# A minibinder interface with a Salvia Bet v I/Major latex protein

The target is a Bet v I/Major latex protein domain-containing protein from Salvia.

Target sequence: MGVIVDEEAITCSIPPARIFKAFIVDSHNLIPKILPTVFKSIEYTSGNGGPGSIKVLSYYEGGEVKTMTHRVDELDEQNLVYKFSILEGANMGIDFESASVVNKVEAGPDGGCIFKSTNTYTTKGDNESAIREGIKKGKESVVGFFQAVVGHLQSNPDAYK

Starting binder: MSKEFKELLKKLKKEAGAPEVEFTEEELRNFETAMKVFKKASPKMYKEFVENFKKILEEAAKQ

Predicted complex (target, then binder):
């Protein structure tokens, strides 16, 4: 059993609060609409987004529908911090014993933001190469989702203001 | 809508057996935006977009 901590930062021109509203607070409504070939639905099955809420993501992979379950650990709209844990799906119980994510949105250059993500995994099994490749693919997907939200906000100047 | 997206949609409707499936204007804009994002990202991501879009059409045709 090992621990992998993975960090990423993405800079964009959208103000921090606007990104936090669109990509984090209202993501369950927005993301399936703008990425309809990725997410079939994102739904809270318990709670409404605050700590303890349970979110189920139904998504397309290879033409199949799969699910992932998140638990919200922290939602801090003042400091623009969102923390969650992956409870099921995404190889939980196979490659990973635990997975948690801390997202923070900070002020960036020229009125924009810096989106920061710190992902902490405890690993299961010994196929480190496959595990790190899966983490890499997950990061690439999140970058894609983030850029799709940025594009949507640029095309819809009044959204999430 | 771009000519490229219109041609892709026409092709996928035919392949999925879904000539009568209709989407709203908003849904079409969102599909087209997703196409552009994934095509820009990589050939692999674009292929996945196409596969998933075809699946969506197949499911809609069964309704």
């Amino acid at each position: 059993m090992g621990v992998i901590v993975d960090e990423e930062a993405i800079t964009c021109s959208i103000p921090p609060a606007r990104i936090f509203k669109a990509f984090i607070v209202d993501s369950h409504n927005l993301i399936p609409k703008i990425l309809p070939t990725v997410f079939k639905s994102i739904e809270y099955t318990s709670g409404n987004g605050g700590p303890g809420s349970i979110k189920v993501l139904s998504y397309y992979e290879g033409g199949e529908v799969k699910t992932m379950t998140h638990r919200v650990d922290e939602l801090d709209e003042q400091n623009l911090v969102y923390k969650f844990s992956i409870l099921e799906g995404a190889n939980m119980g196979i490659d990973f014993e635990s997975a948690s994510v801390v997202n923070k949105v900070e002020a960036g250059p020229d009125g924009g933001c810096i989106f920061k993500s710190t992902n902490t995994y405890t690993t299961k099994g010994d196929n480190e190469s496959a595990i790190r490749e899966g983490i890499k693919k997950g990061k690439e997907s999140v970058v894609g989702f983030f850029q799709a939200v940025v594009g949507h906000l640029q095309s819809n100047p009044d959204a999430y203001k | 809508m771009s000519k490229e997206f219109k041609e892709l949609l026409k092709k996928l409707k035919k392949e999925a057996g879904a000539p009568e499936v209709e989407f709203t204007e908003e849904e079409l804009r969102n599909f087209e935006t997703a196409m552009k994002v994934f095509k820009k990202a990589s050939p692999k991501m674009y292929k996945e977009f196409v596969e998933n879009f075809k699946k969506i059409l197949e499911e809609a045709a069964k309704q």

All structures and binding effects here are computed predictions, and experiments might show something different.

## The surface around target T37

The first step, F53N in the binder's helix 3, reduces predicted binding. F53 rests against target T37, whereas the asparagine variant cannot be placed reliably on the target. A small polar amide is probably a poor substitute for a ring that can cover threonine's methyl group.

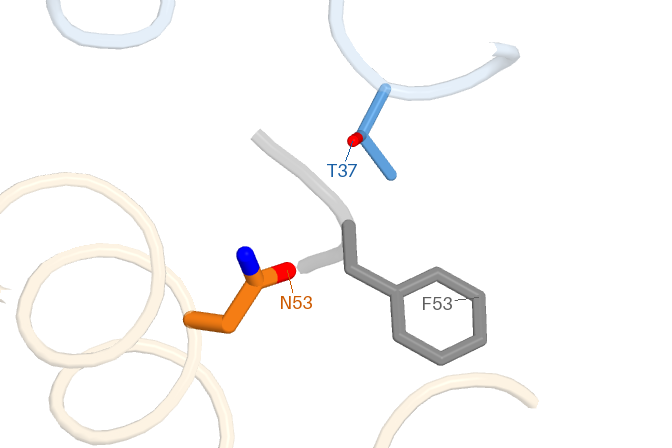
F53N, overlaid on the earlier design's pose beside target T37, with the old side chain gray, the new one orange and target residues blue. In every panel, a dashed line is a polar contact in that particular model; the text follows the consensus of the predictions, so the two can differ.

F49L, a turn earlier in the same helix, leaves predicted binding essentially unchanged. Leucine keeps the contact with target T37 and also reaches target V38, while other contacts come and go. An aromatic ring seems dispensable here, but the starting design stays in place.

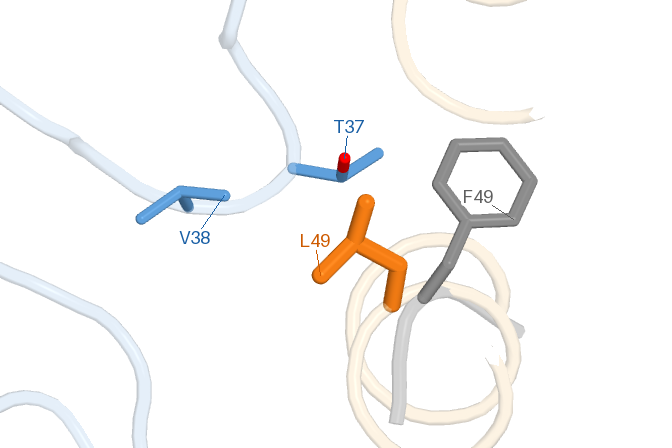
F49L beside target T37 and V38.

With N30Q + F53Q, predicted binding is weaker. Binder N30, in helix 2, originally hydrogen-bonds to the backbone of target K33 and touches target I34; the variant has no dependable bound arrangement. A polar side chain at 53 is again suspect, though the longer amide at 30 may share the blame.

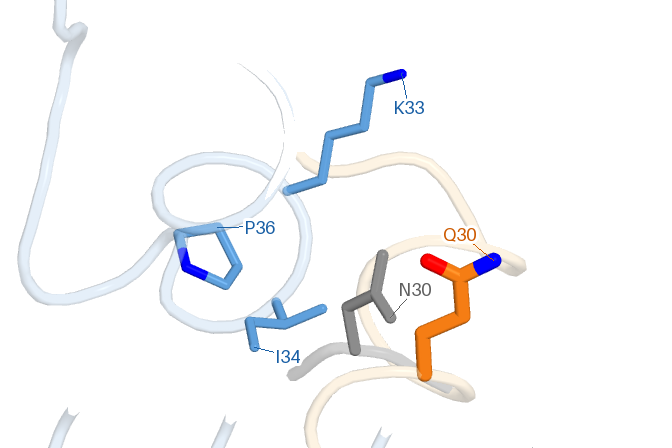
N30Q beside target K33, I34 and P36.

## Between target T37 and Y60

I56V, in helix 3, greatly improves predicted binding and gives the best design so far. Isoleucine touches target T37 and Y60. Valine keeps only Y60, and neighboring binder K55 gains contact with target V65. Removing one carbon while keeping a branched, nonpolar side chain may let the helix settle more comfortably.

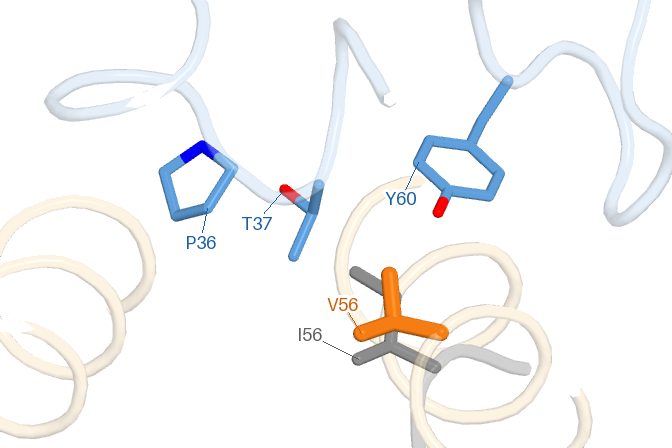
I56V with target P36, T37 and Y60.

Made on that design, F31Y + F49Y is expected to hurt binding and is dropped. Both rings keep their partners: target P36 and T37 for position 31 in helix 2, and T37 for position 49. Binder K55, however, loses target V65. Burying a hydroxyl without a hydrogen-bond partner is costly, which could apply at either position.

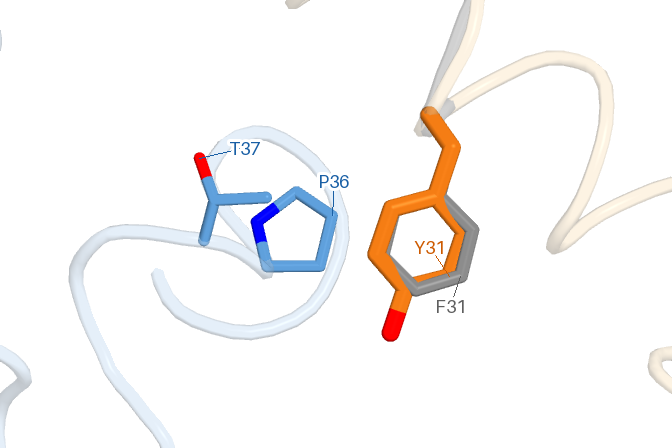
F31Y next to target P36 and T37.

K55H makes predicted binding much weaker. The binder's lysine lies along target Y60, G63 and V65, and with histidine no trustworthy complex emerges. A short, rigid ring probably cannot follow the surface as lysine's long, flexible chain does, so K55 stays.

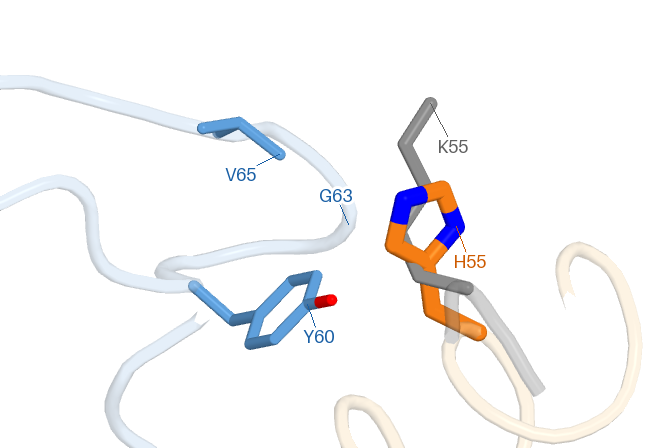
K55H with target Y60, G63 and V65.

The next step, E51T + F53H, sharply reduces predicted binding. Binder E51, in helix 3, only grazes target G62 and G63, while F53 covers target T37. The variant's placement is too uncertain to read new contacts. The result fits a need for a nonpolar ring at 53, but threonine also tends to destabilize helices, and neither change is kept.

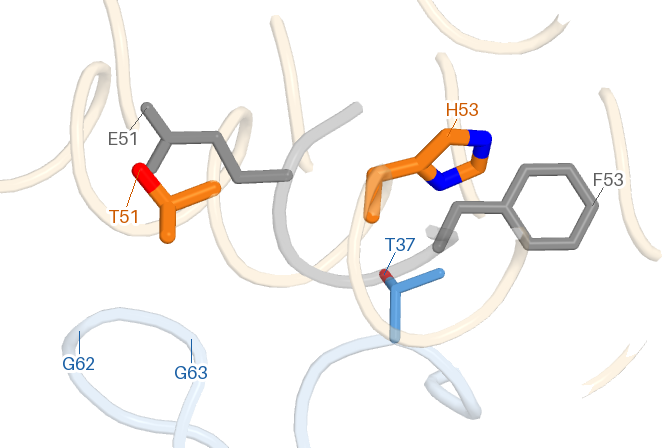
E51T + F53H near target T37, G62 and G63.

Predicted binding falls steeply with N52F, which is discarded. Binder N52 sits against target T37 and Y60 and hydrogen-bonds to the backbone of target T37 and G63. Phenylalanine is bulkier and its side chain cannot form those bonds, which may explain why the variant finds no convincing position on the target.

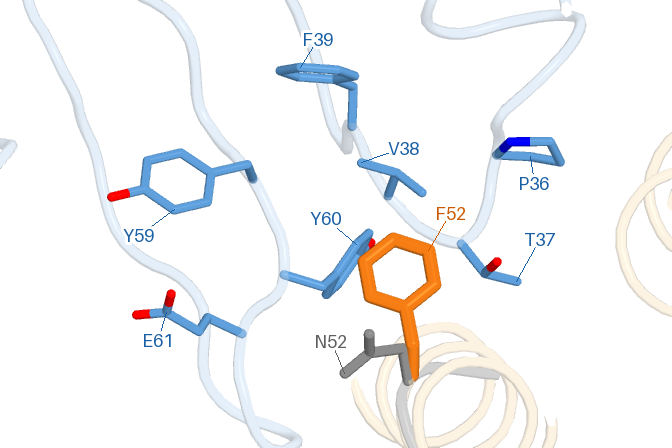
N52F, overlaid on the earlier design's pose, among target P36, T37, V38, F39, Y59, Y60 and E61.

## The target helices at K33 and K137

N30H + K44R improves predicted binding, and both changes are carried forward. Binder H30 gives up asparagine's backbone hydrogen bond but lays its ring against target K33, I34 and P36.

In helix 3, K44 has no consistent partner, whereas R44 hydrogen-bonds to the backbone of target K137 and forms a salt bridge with target E140. Arginine's broad guanidinium group suits this double role. Binder N52 and E59 also gain contacts with target Y60, and the benefit cannot be assigned to either change alone.

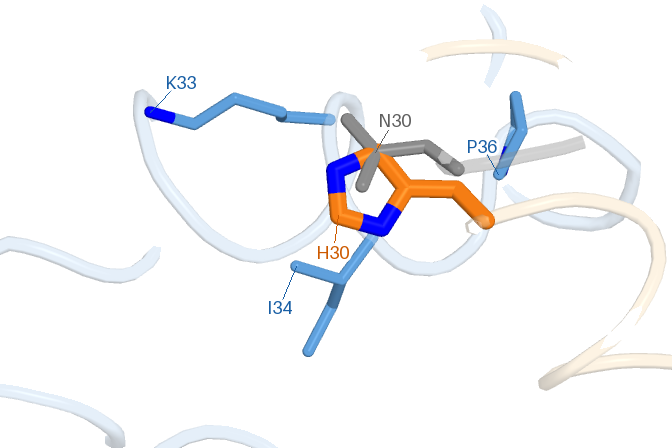
N30H beside target K33, I34 and P36.

R44M + F53I is expected to hurt binding badly. Methionine still touches target K137 and E140, but supplies neither the salt bridge nor the hydrogen bond. Isoleucine still meets target T37, though without a flat ring. New polar contacts, including binder S42 with target E140 and binder E48 with target K137, apparently do not compensate. Either change could be responsible, and both are dropped.

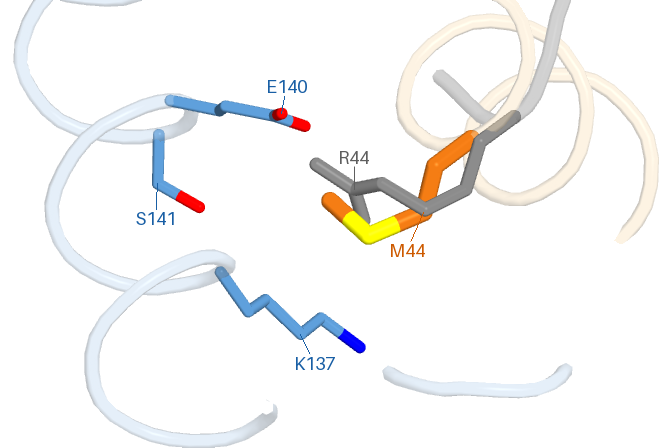
R44M with target K137, E140 and S141.

## The target stretch from K33 to K40, and nearby Y60

With E26D + V56L, predicted binding is far weaker than for the best design so far. Binder E26 just brushes target K33, and the shorter aspartate has no lasting contact. L56 meets target P36 and T37 instead of Y60, while binder K55 loses target V65 and binder E59 no longer leans on Y60. The larger side chain may displace this end of helix 3, although the step does not isolate it. E26 and V56 remain.

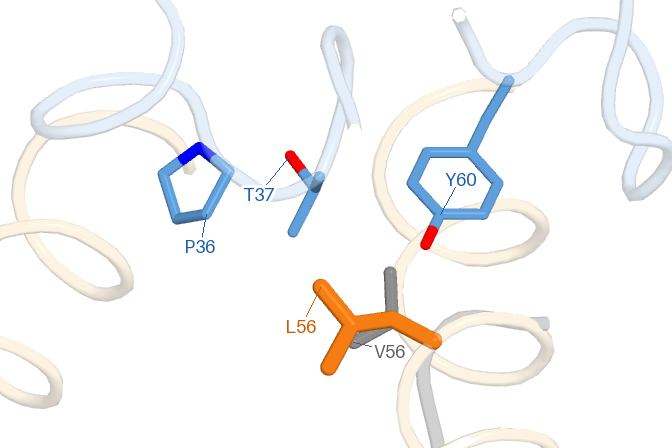
V56L with target P36, T37 and Y60.

F38V, in helix 2, causes a large drop in predicted binding. The binder's phenylalanine reaches a hydrophobic patch made of target L35, V38 and F145. Valine makes no steady contact and is presumably too short to cover the patch, so the ring is retained.

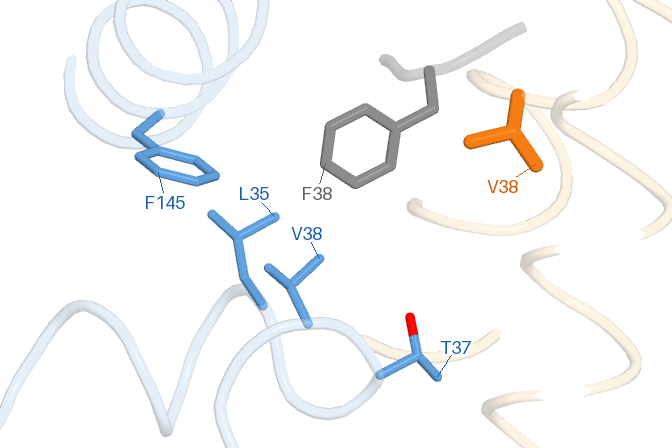
Binder F38V among target L35, T37, V38 and F145.

Reversing a charge in helix 3 with E59K greatly reduces predicted binding. Binder E59 forms a salt bridge with target K40, and both touches and hydrogen-bonds to target Y60. Lysine holds none of these contacts and may be repelled by K40. The change is set aside.

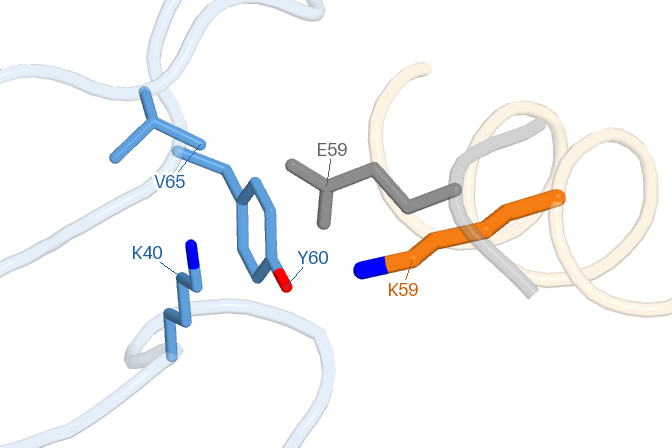
E59K near target K40, Y60 and V65.

## The target helix from E140 to A148, and the strand at K40

A41Q, in helix 2, strengthens predicted binding and joins the best design so far. Alanine has no regular contact with the target. Glutamine reaches target V143 and hydrogen-bonds to the backbone of target E140 and G144, so its longer, polar side chain appears to bridge a gap that a methyl group cannot.

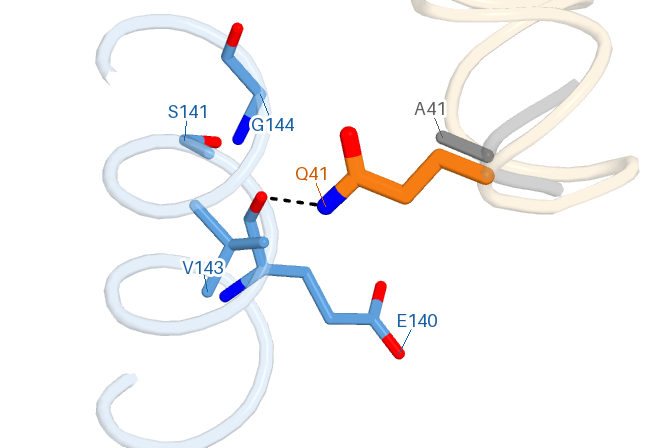
A41Q beside target E140, S141, V143 and G144.

E59V weakens predicted binding and is not kept. Valine only skims target K40, losing the salt bridge and the hydrogen bond to target Y60, although binder V56 picks up target T37. Since both a neutral and a positive replacement fare worse, glutamate's own interactions probably matter, beyond simply avoiding repulsion.

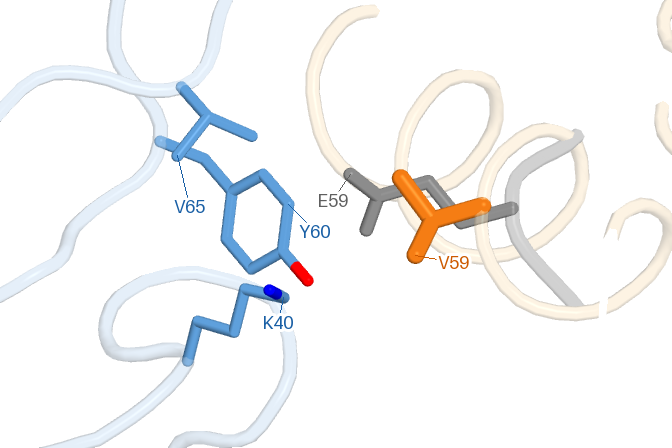
E59V near target K40, Y60 and V65.

V37L + E51A is expected to help binding, and the pair is adopted. Binder L37, in helix 2, touches target A148 as valine does, and A51 remains at the fringe of target G62 and G63. Binder F38 loses its contact with target F145, so the contacts do not explain the gain. Both new residues favor helices, which offers a possible reason, but their effects are not separated.

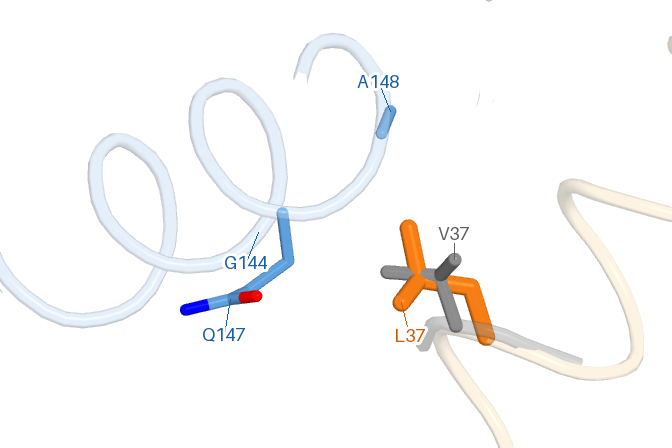
V37L beside target G144, Q147 and A148.

## The whole interface

The best design overall carries N30H + V37L + A41Q + K44R + E51A + I56V. Its predicted binding is much stronger than that of the starting design, and its interface is modelled with confidence.

Final binder: MSKEFKELLKKLKKEAGAPEVEFTEEELRHFETAMKLFKKQSPRMYKEFVANFKKVLEEAAKQ

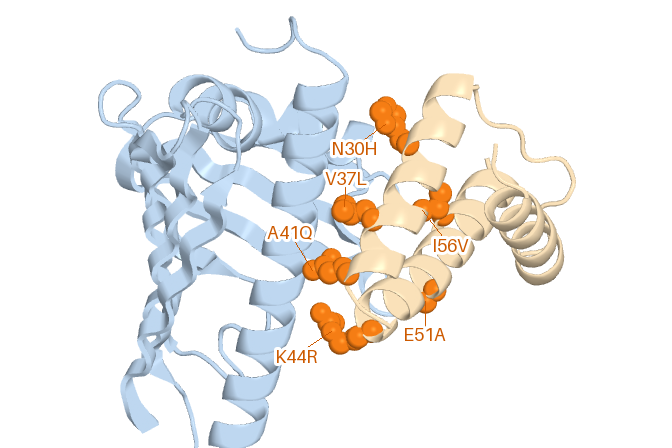
The final complex, with the target pale blue, the binder pale orange and side chains that differ from the start as orange spheres.

The predictions favor nonpolar cover for the target loop from L35 to V38, supplied by binder F31, F38, F49 and F53. Position 38 appears to need a large side chain, while 49 also accepts leucine. Around target Y60, they favor a small hydrogen-bonding amide at binder 52, a long lysine at 55, a compact valine at 56 and a glutamate at 59 to pair with target K40.

Toward the target helix bearing E140, glutamine at binder 41 is favored and reaches the backbone. Binder R44, which pairs with E140, is supported together with H30 against target K33 and I34. Binder L37 and A51 likewise have support only as a pair.

The predictions argue against shrinking binder F38, putting a ring at 52 or 55, or removing the negative charge at 59. Every variant that replaces F53 is predicted to bind more weakly, though only asparagine is tried alone. Tyrosines at 31 and 49, methionine at 44 and leucine at 56 also call for caution, on the less direct evidence of paired changes.